Engineer: The target is a bacterial tRNA(adenine(34)) deaminase: MQAERFMRRAVELARGNIGQGGRPFGAVLVRDGQVLAEAANGIHLDHDPSAHAEMLAIRRASAVLGTPRLDGCTIYASGHPCPMCLAAMYISGVGEAWYAYSNEDGAPYGLSTTAVYERLMAGPASPGSGLRQLRPEGEDGLYREWAQRCG

The starting binder is a nanobody, numbered sequentially along its chain: QVQLVESGGGLVQAGGSLRLSCAASGFTGRPIAMGWYRQAPGKEREFVAAIIILISSAYYADSVKGRFTISRDNAKNTVYLQMNSLKPEDTAVYYCAVDTIDRDNPYNGERYWGQGTQVTVSS

Analyst: All structures and binding effects here are computed by a model rather than measured.

Engineer: What does I101Y, in the binder's CDR3, do?

Analyst: Computed binding goes down. Ile101 rests against the target's Tyr90, and with tyrosine the model cannot place the binder reliably. The added polar hydroxyl may suit this hydrophobic contact poorly, but that is an inference.

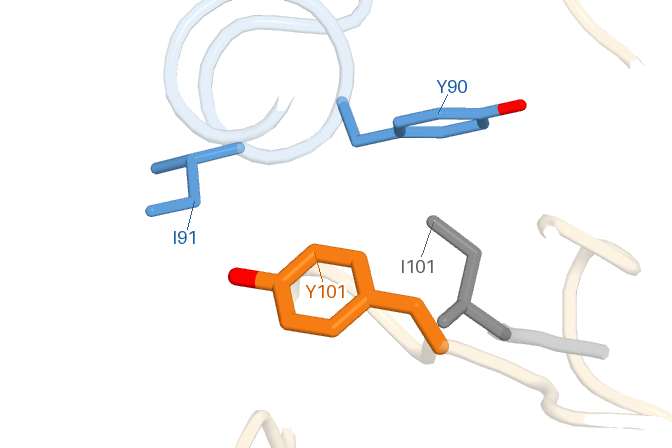
I101Y near the target's Tyr90 and Ile91, with the old side chain gray, the new one orange and target residues blue. Here and below, any dashes link polar atoms that lie close in one sampled model; the text follows the consensus of the predictions, so the two can differ.

Engineer: What about I55N, in CDR2?

Analyst: That brings a large predicted loss. Ile55 lies against the target's Pro81 and Leu86, while the asparagine variant has no dependable pose. Those nonpolar side chains offer an amide no hydrogen-bond partner, so burying it there is probably costly.

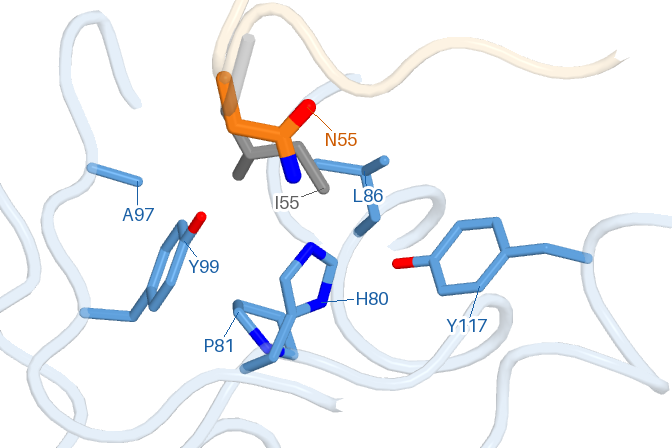
I55N with the target's His80, Pro81 and Leu86.

Engineer: And I55V at the same position?

Analyst: Predicted affinity increases, and this variant becomes the template, the best design so far, on which further mutations are made. Valine keeps the contacts with the target's Pro81 and Leu86 and preserves the hydrophobic character that asparagine lacks. The contacts don't show why it beats isoleucine.

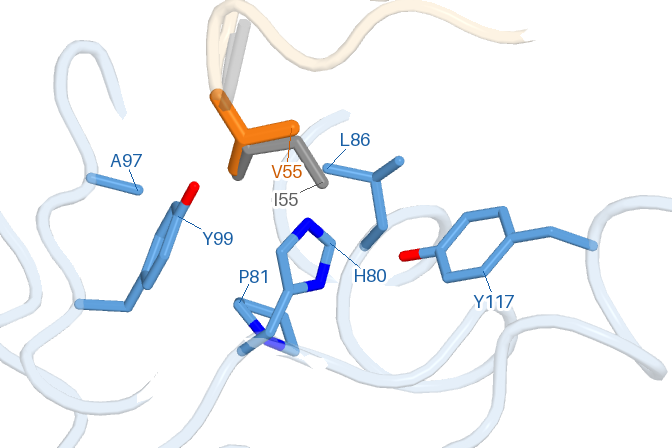
I55V beside the target's Pro81, Leu86 and Tyr99.

Engineer: How do L54F and Y59D, both in CDR2, fare together?

Analyst: Computed binding goes down sharply. In the template, Leu54 nestles among the target's Leu86, Met89, Tyr90, Glu96 and Ala97, and its backbone hydrogen-bonds to Tyr90. The binder's Tyr59 covers the target's Tyr117 and Met121. The variant's placement is uncertain. A larger ring may crowd the first site, and a charge may suit the second poorly, but the effects can't be separated here.

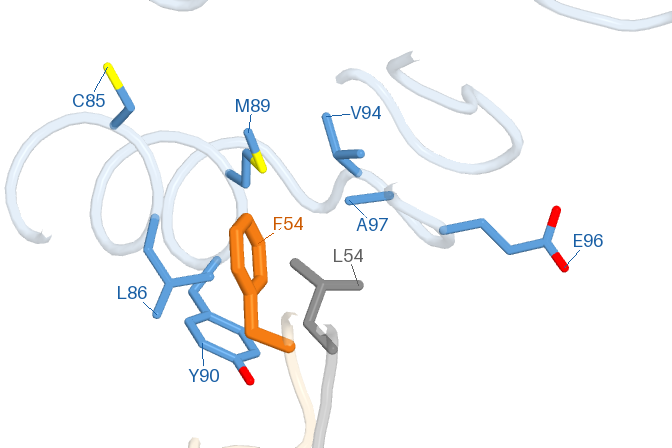
L54F, with the variant laid onto the earlier design's pose, among the target's Leu86, Met89 and Tyr90.

Engineer: Suppose L54F is paired with Y107N, in CDR3.

Analyst: This variant is expected to be a weaker binder than the template. Phe54 keeps leucine's side-chain neighbours and also reaches the target's Val94 and Gly95, but the backbone hydrogen bond to Tyr90 disappears. Asn107 gives up tyrosine's contact with the target's Ile91, while the binder's Ala50 picks up Met121. Either mutation could be responsible.

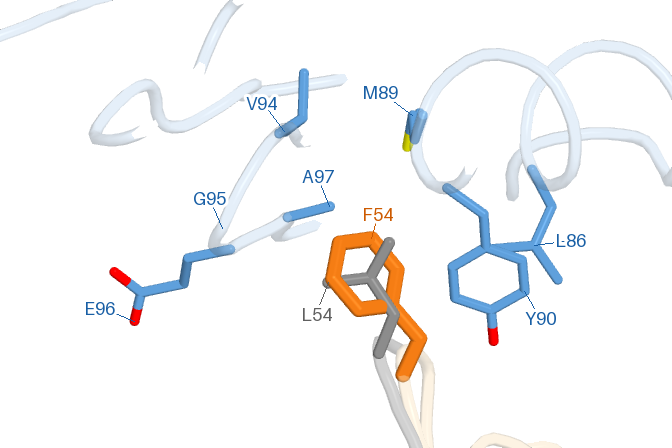
L54F surrounded by the target's Met89, Tyr90, Val94 and Gly95.

Engineer: What happens with I52L and Y59I in CDR2?

Analyst: There is a predicted gain, and both mutations enter the template. Leu52 retains isoleucine's contacts with the target's Leu86 and Tyr117, and Ile59 stays against Tyr117 as tyrosine did. Both positions lose touch with the target's Met121, so the gain doesn't come from adding neighbours. These aliphatic shapes may fit the helical surface more comfortably, though neither can be credited alone.

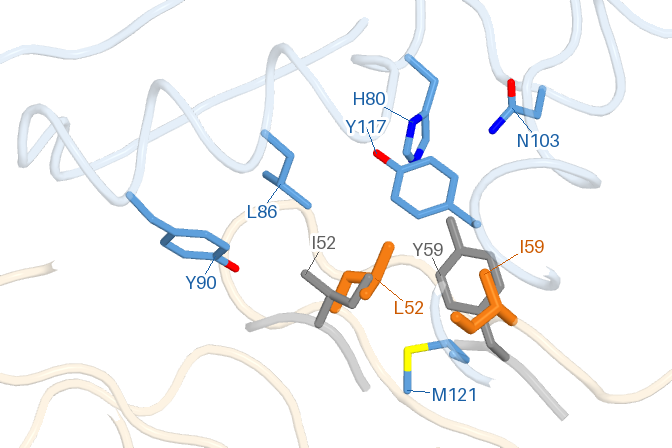
I52L and Y59I facing the target's Leu86, Tyr117 and Met121.

Engineer: How about I32L in CDR1 with S57L in CDR2?

Analyst: Predicted affinity decreases steeply. The template's Ile32 touches the target's Tyr90 and hydrogen-bonds to it through the backbone, while Ser57 hydrogen-bonds to the target's His80. The model finds no convincing arrangement for the variant. Leucine lacks serine's hydroxyl and needs more room, which is one plausible cause, but the change at 32 may matter too.

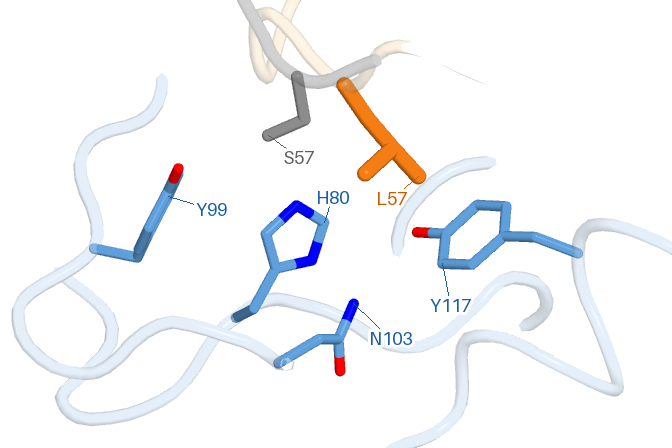
S57L near the target's His80, Tyr99 and Tyr117.

Engineer: What comes of V55L together with I101F?

Analyst: Computed binding goes up, and the template takes both. In the outgoing template, Val55 touches the target's Pro81 and Tyr99, whereas Leu55 touches Pro81 and Leu86. Phe101 keeps the target's Tyr90 and adds Ile91, offering a ring without tyrosine's hydroxyl.

Elsewhere in CDR3, Pro106 leaves Ile91, Arg103 forms a salt bridge with the target's Asp71, and Asp104 forms one with the target's Arg69. Arg103 also comes near the like charge of Arg69. Better hydrophobic fit and the new charge pairs may both help, and the credit belongs to the two mutations jointly.

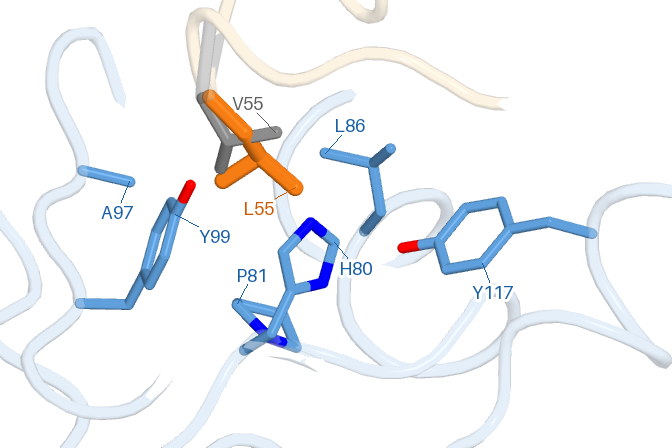
V55L alongside the target's Pro81, Leu86 and Tyr99.

Engineer: And I32Q combined with I59L?

Analyst: The result is a large predicted loss. Gln32 preserves both the contact and the backbone hydrogen bond with the target's Tyr90, and Leu59 keeps Tyr117 while adding Met121. The local contacts therefore explain little. In CDR3, Pro106 returns to the target's Ile91 as Phe101 loses it, and Arg103 moves away from both Asp71 and Arg69. That rearrangement may contribute, but it can't be traced to either mutation.

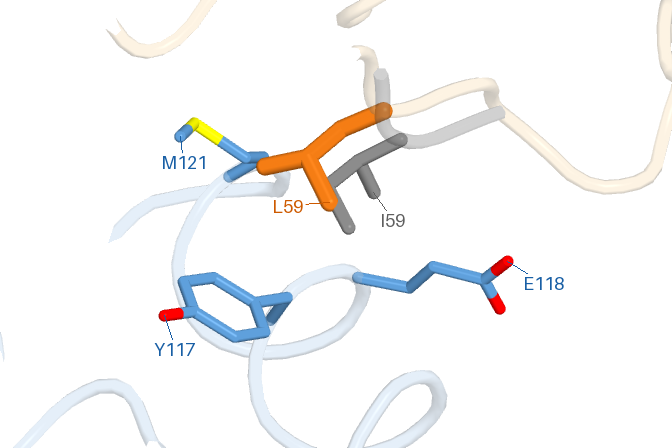
I59L next to the target's Tyr117, Glu118 and Met121.

Engineer: What does R103W do in CDR3?

Analyst: Predicted affinity decreases. Arg103 bridges to the target's Asp71 and touches Gly93, despite lying near Arg69. Tryptophan spreads over the target's Arg69, Ile91, Ser92 and Gly93 but cannot make the salt bridge, and the binder's Arg30 loses contact with Tyr90. The charge pair seems to be worth more than broader coverage of this region.

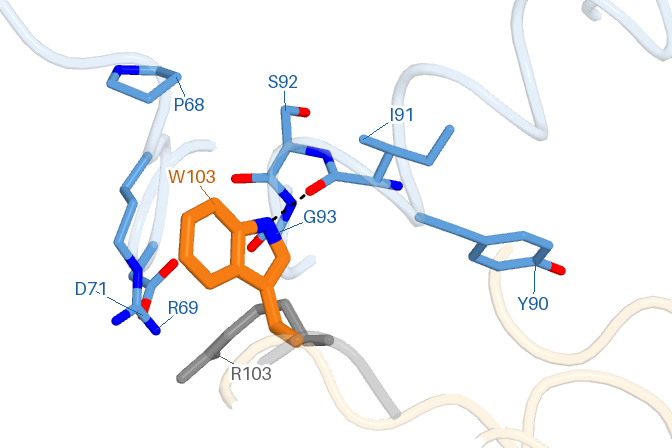
R103W among the target's Arg69, Asp71, Ile91, Ser92 and Gly93.

Engineer: What about P106K, in the same loop?

Analyst: This is expected to be a stronger binder, so Lys106 joins the template. Neither the proline nor the lysine holds a lasting contact with the target. In CDR1, the backbone hydrogen bond to the target's Tyr90 shifts from Ile32 to Pro31. Removing proline could let CDR3 settle differently, but the contacts don't account for the gain.

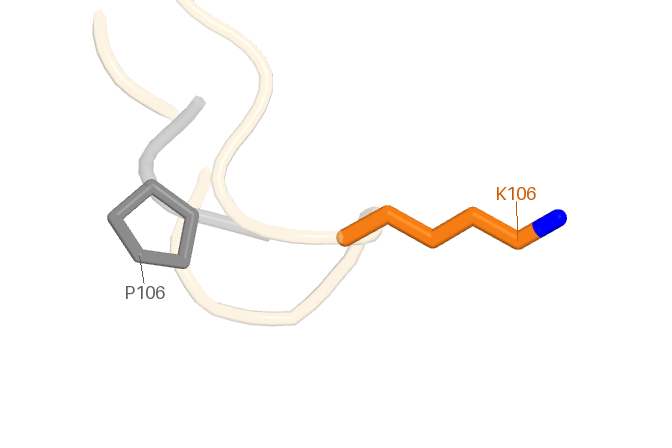
P106K, with the old binder laid onto the new pose and no target residue close enough to be drawn.

Engineer: How does R30Y in CDR1 do with R111A in CDR3?

Analyst: Computed binding goes down by a wide margin. Tyr30 still meets the target's Tyr90 but lacks arginine's hydrogen bond to the Val94 backbone. Arg111 only grazes the target's Met121, and alanine makes no stable contact.

The binder's Lys65 also loses its salt bridge to the target's Glu118, and Ile59 leaves that residue. Meanwhile Phe47 gains Glu118, Ala50 gains Met121, and Arg103 moves away from Arg69. The lost polar links are plausible causes, although neither mutation is isolated.

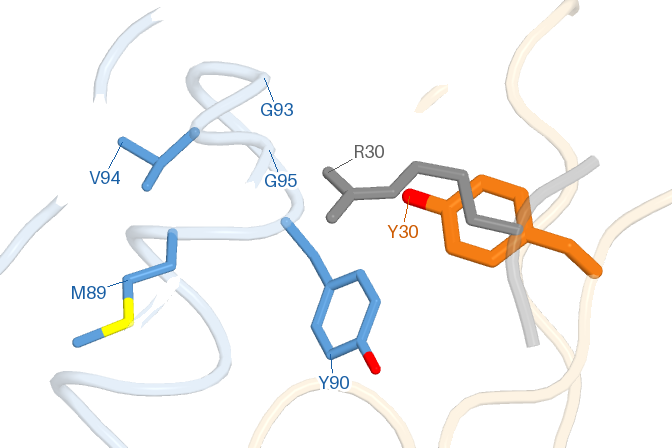
R30Y near the target's Tyr90, Gly93 and Val94.

Engineer: And L52W in CDR2?

Analyst: It gives a predicted loss. Tryptophan keeps leucine's contacts with the target's Leu86 and Tyr117 and extends to Met121, while the binder's Tyr107 gains Ile91. However, the framework residue Tyr37 loses its hydrogen bond to the Met121 backbone. The bulky ring may disturb how the binder sits against that helix.

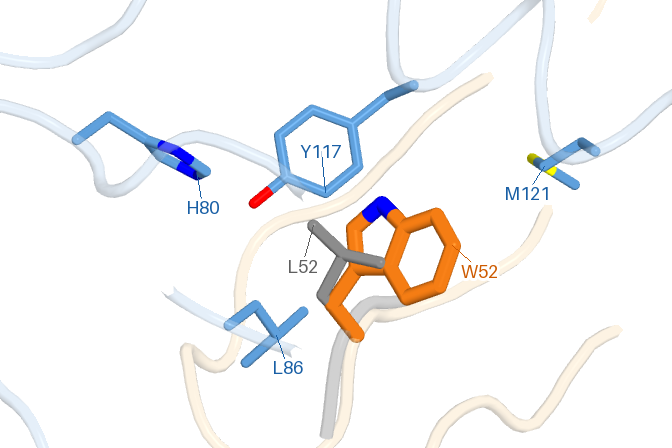
L52W with the target's Leu86, Tyr117 and Met121.

Engineer: What does L54F do by itself?

Analyst: Predicted affinity decreases, and this time the mutation is isolated. Phenylalanine again adds the target's Val94 and Gly95 to leucine's neighbours and gives up the backbone hydrogen bond to Tyr90. The binder's Arg30 also loses its bond to Val94, and CDR1's bond to Tyr90 returns from Pro31 to Ile32. New contacts from Phe47 to Glu118 and from Arg103 to Ile91 don't compensate. The ring probably takes up too much room to preserve the surrounding hydrogen bonds.

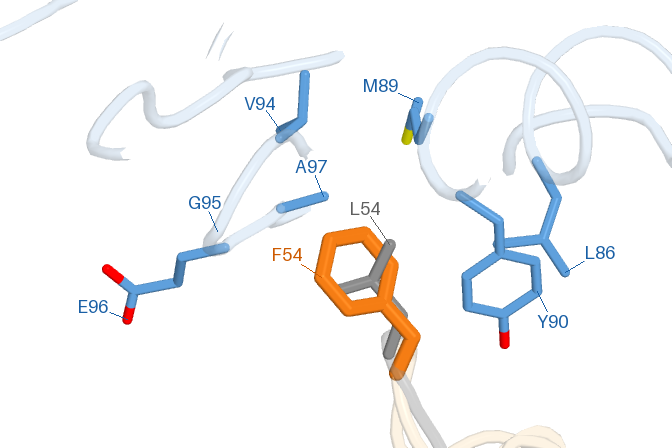
L54F against the target's Tyr90, Val94, Gly95 and Glu96.

Engineer: What about L55W with F101L?

Analyst: That variant is expected to be a much weaker binder. In the template, Leu55 fits against the target's Pro81 and Leu86, and Phe101 against Tyr90 and Ile91. With both replaced, the model no longer settles on a trustworthy pose. Tryptophan may overfill one site, or leucine may cover the other less well.

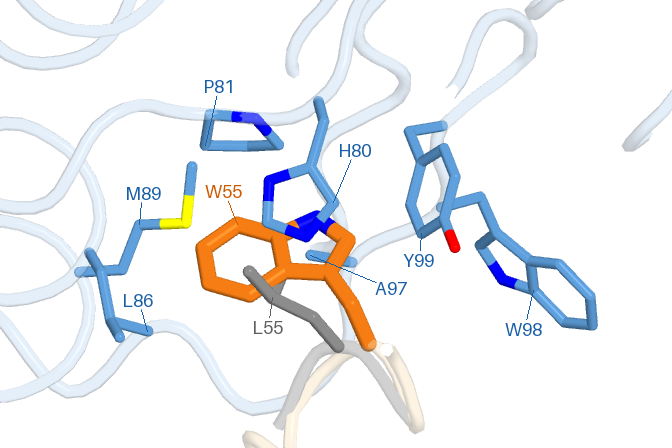
L55W near the target's Pro81, Leu86 and Tyr99.

Engineer: Which design is best overall?

Analyst: It is the template carrying I52L, I55L, Y59I, I101F and P106K. It shows a large predicted gain over the start, and its interface is modelled with confidence. Its sequence is: QVQLVESGGGLVQAGGSLRLSCAASGFTGRPIAMGWYRQAPGKEREFVAAILILLSSAIYADSVKGRFTISRDNAKNTVYLQMNSLKPEDTAVYYCAVDTFDRDNKYNGERYWGQGTQVTVSS

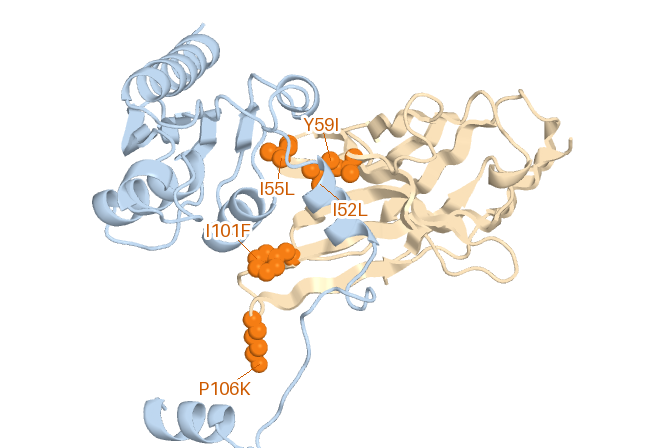
The whole final complex, with the target pale blue, the binder pale orange and the side chains that differ from the start as orange spheres.

Engineer: So what does this target want from a binder?

Analyst: The predictions favor medium-sized aliphatic side chains in CDR2, against the hydrophobic surface formed by the target's Pro81, Leu86, Met89, Tyr90 and Tyr117. That means leucine at binder positions 52, 54 and 55 and isoleucine at 59. The target's Tyr90 is central, meeting the binder's Arg30, Ile32, Leu54 and Phe101 and hydrogen-bonding to the backbones of Pro31 and Leu54. The framework's Tyr37 and Phe47 cover the target's Met121.

Around that core, they favor keeping the polar pairs: the binder's Arg30 with the target's Val94 backbone, Ser57 with His80, Lys65 with Glu118, Arg103 with Asp71 and Asp104 with Arg69. Lysine is preferred to proline at 106, for reasons that remain unclear.

They disfavor tryptophan at 52 or 103, phenylalanine at 54, asparagine at 55 and tyrosine at 101. Evidence against replacing residues 30, 32 and 57 is less direct, since it comes only from paired mutations. On this surface, the predictions favor a snug hydrophobic fit that preserves hydrogen bonds and salt bridges over a bulkier side chain that merely touches more of the target.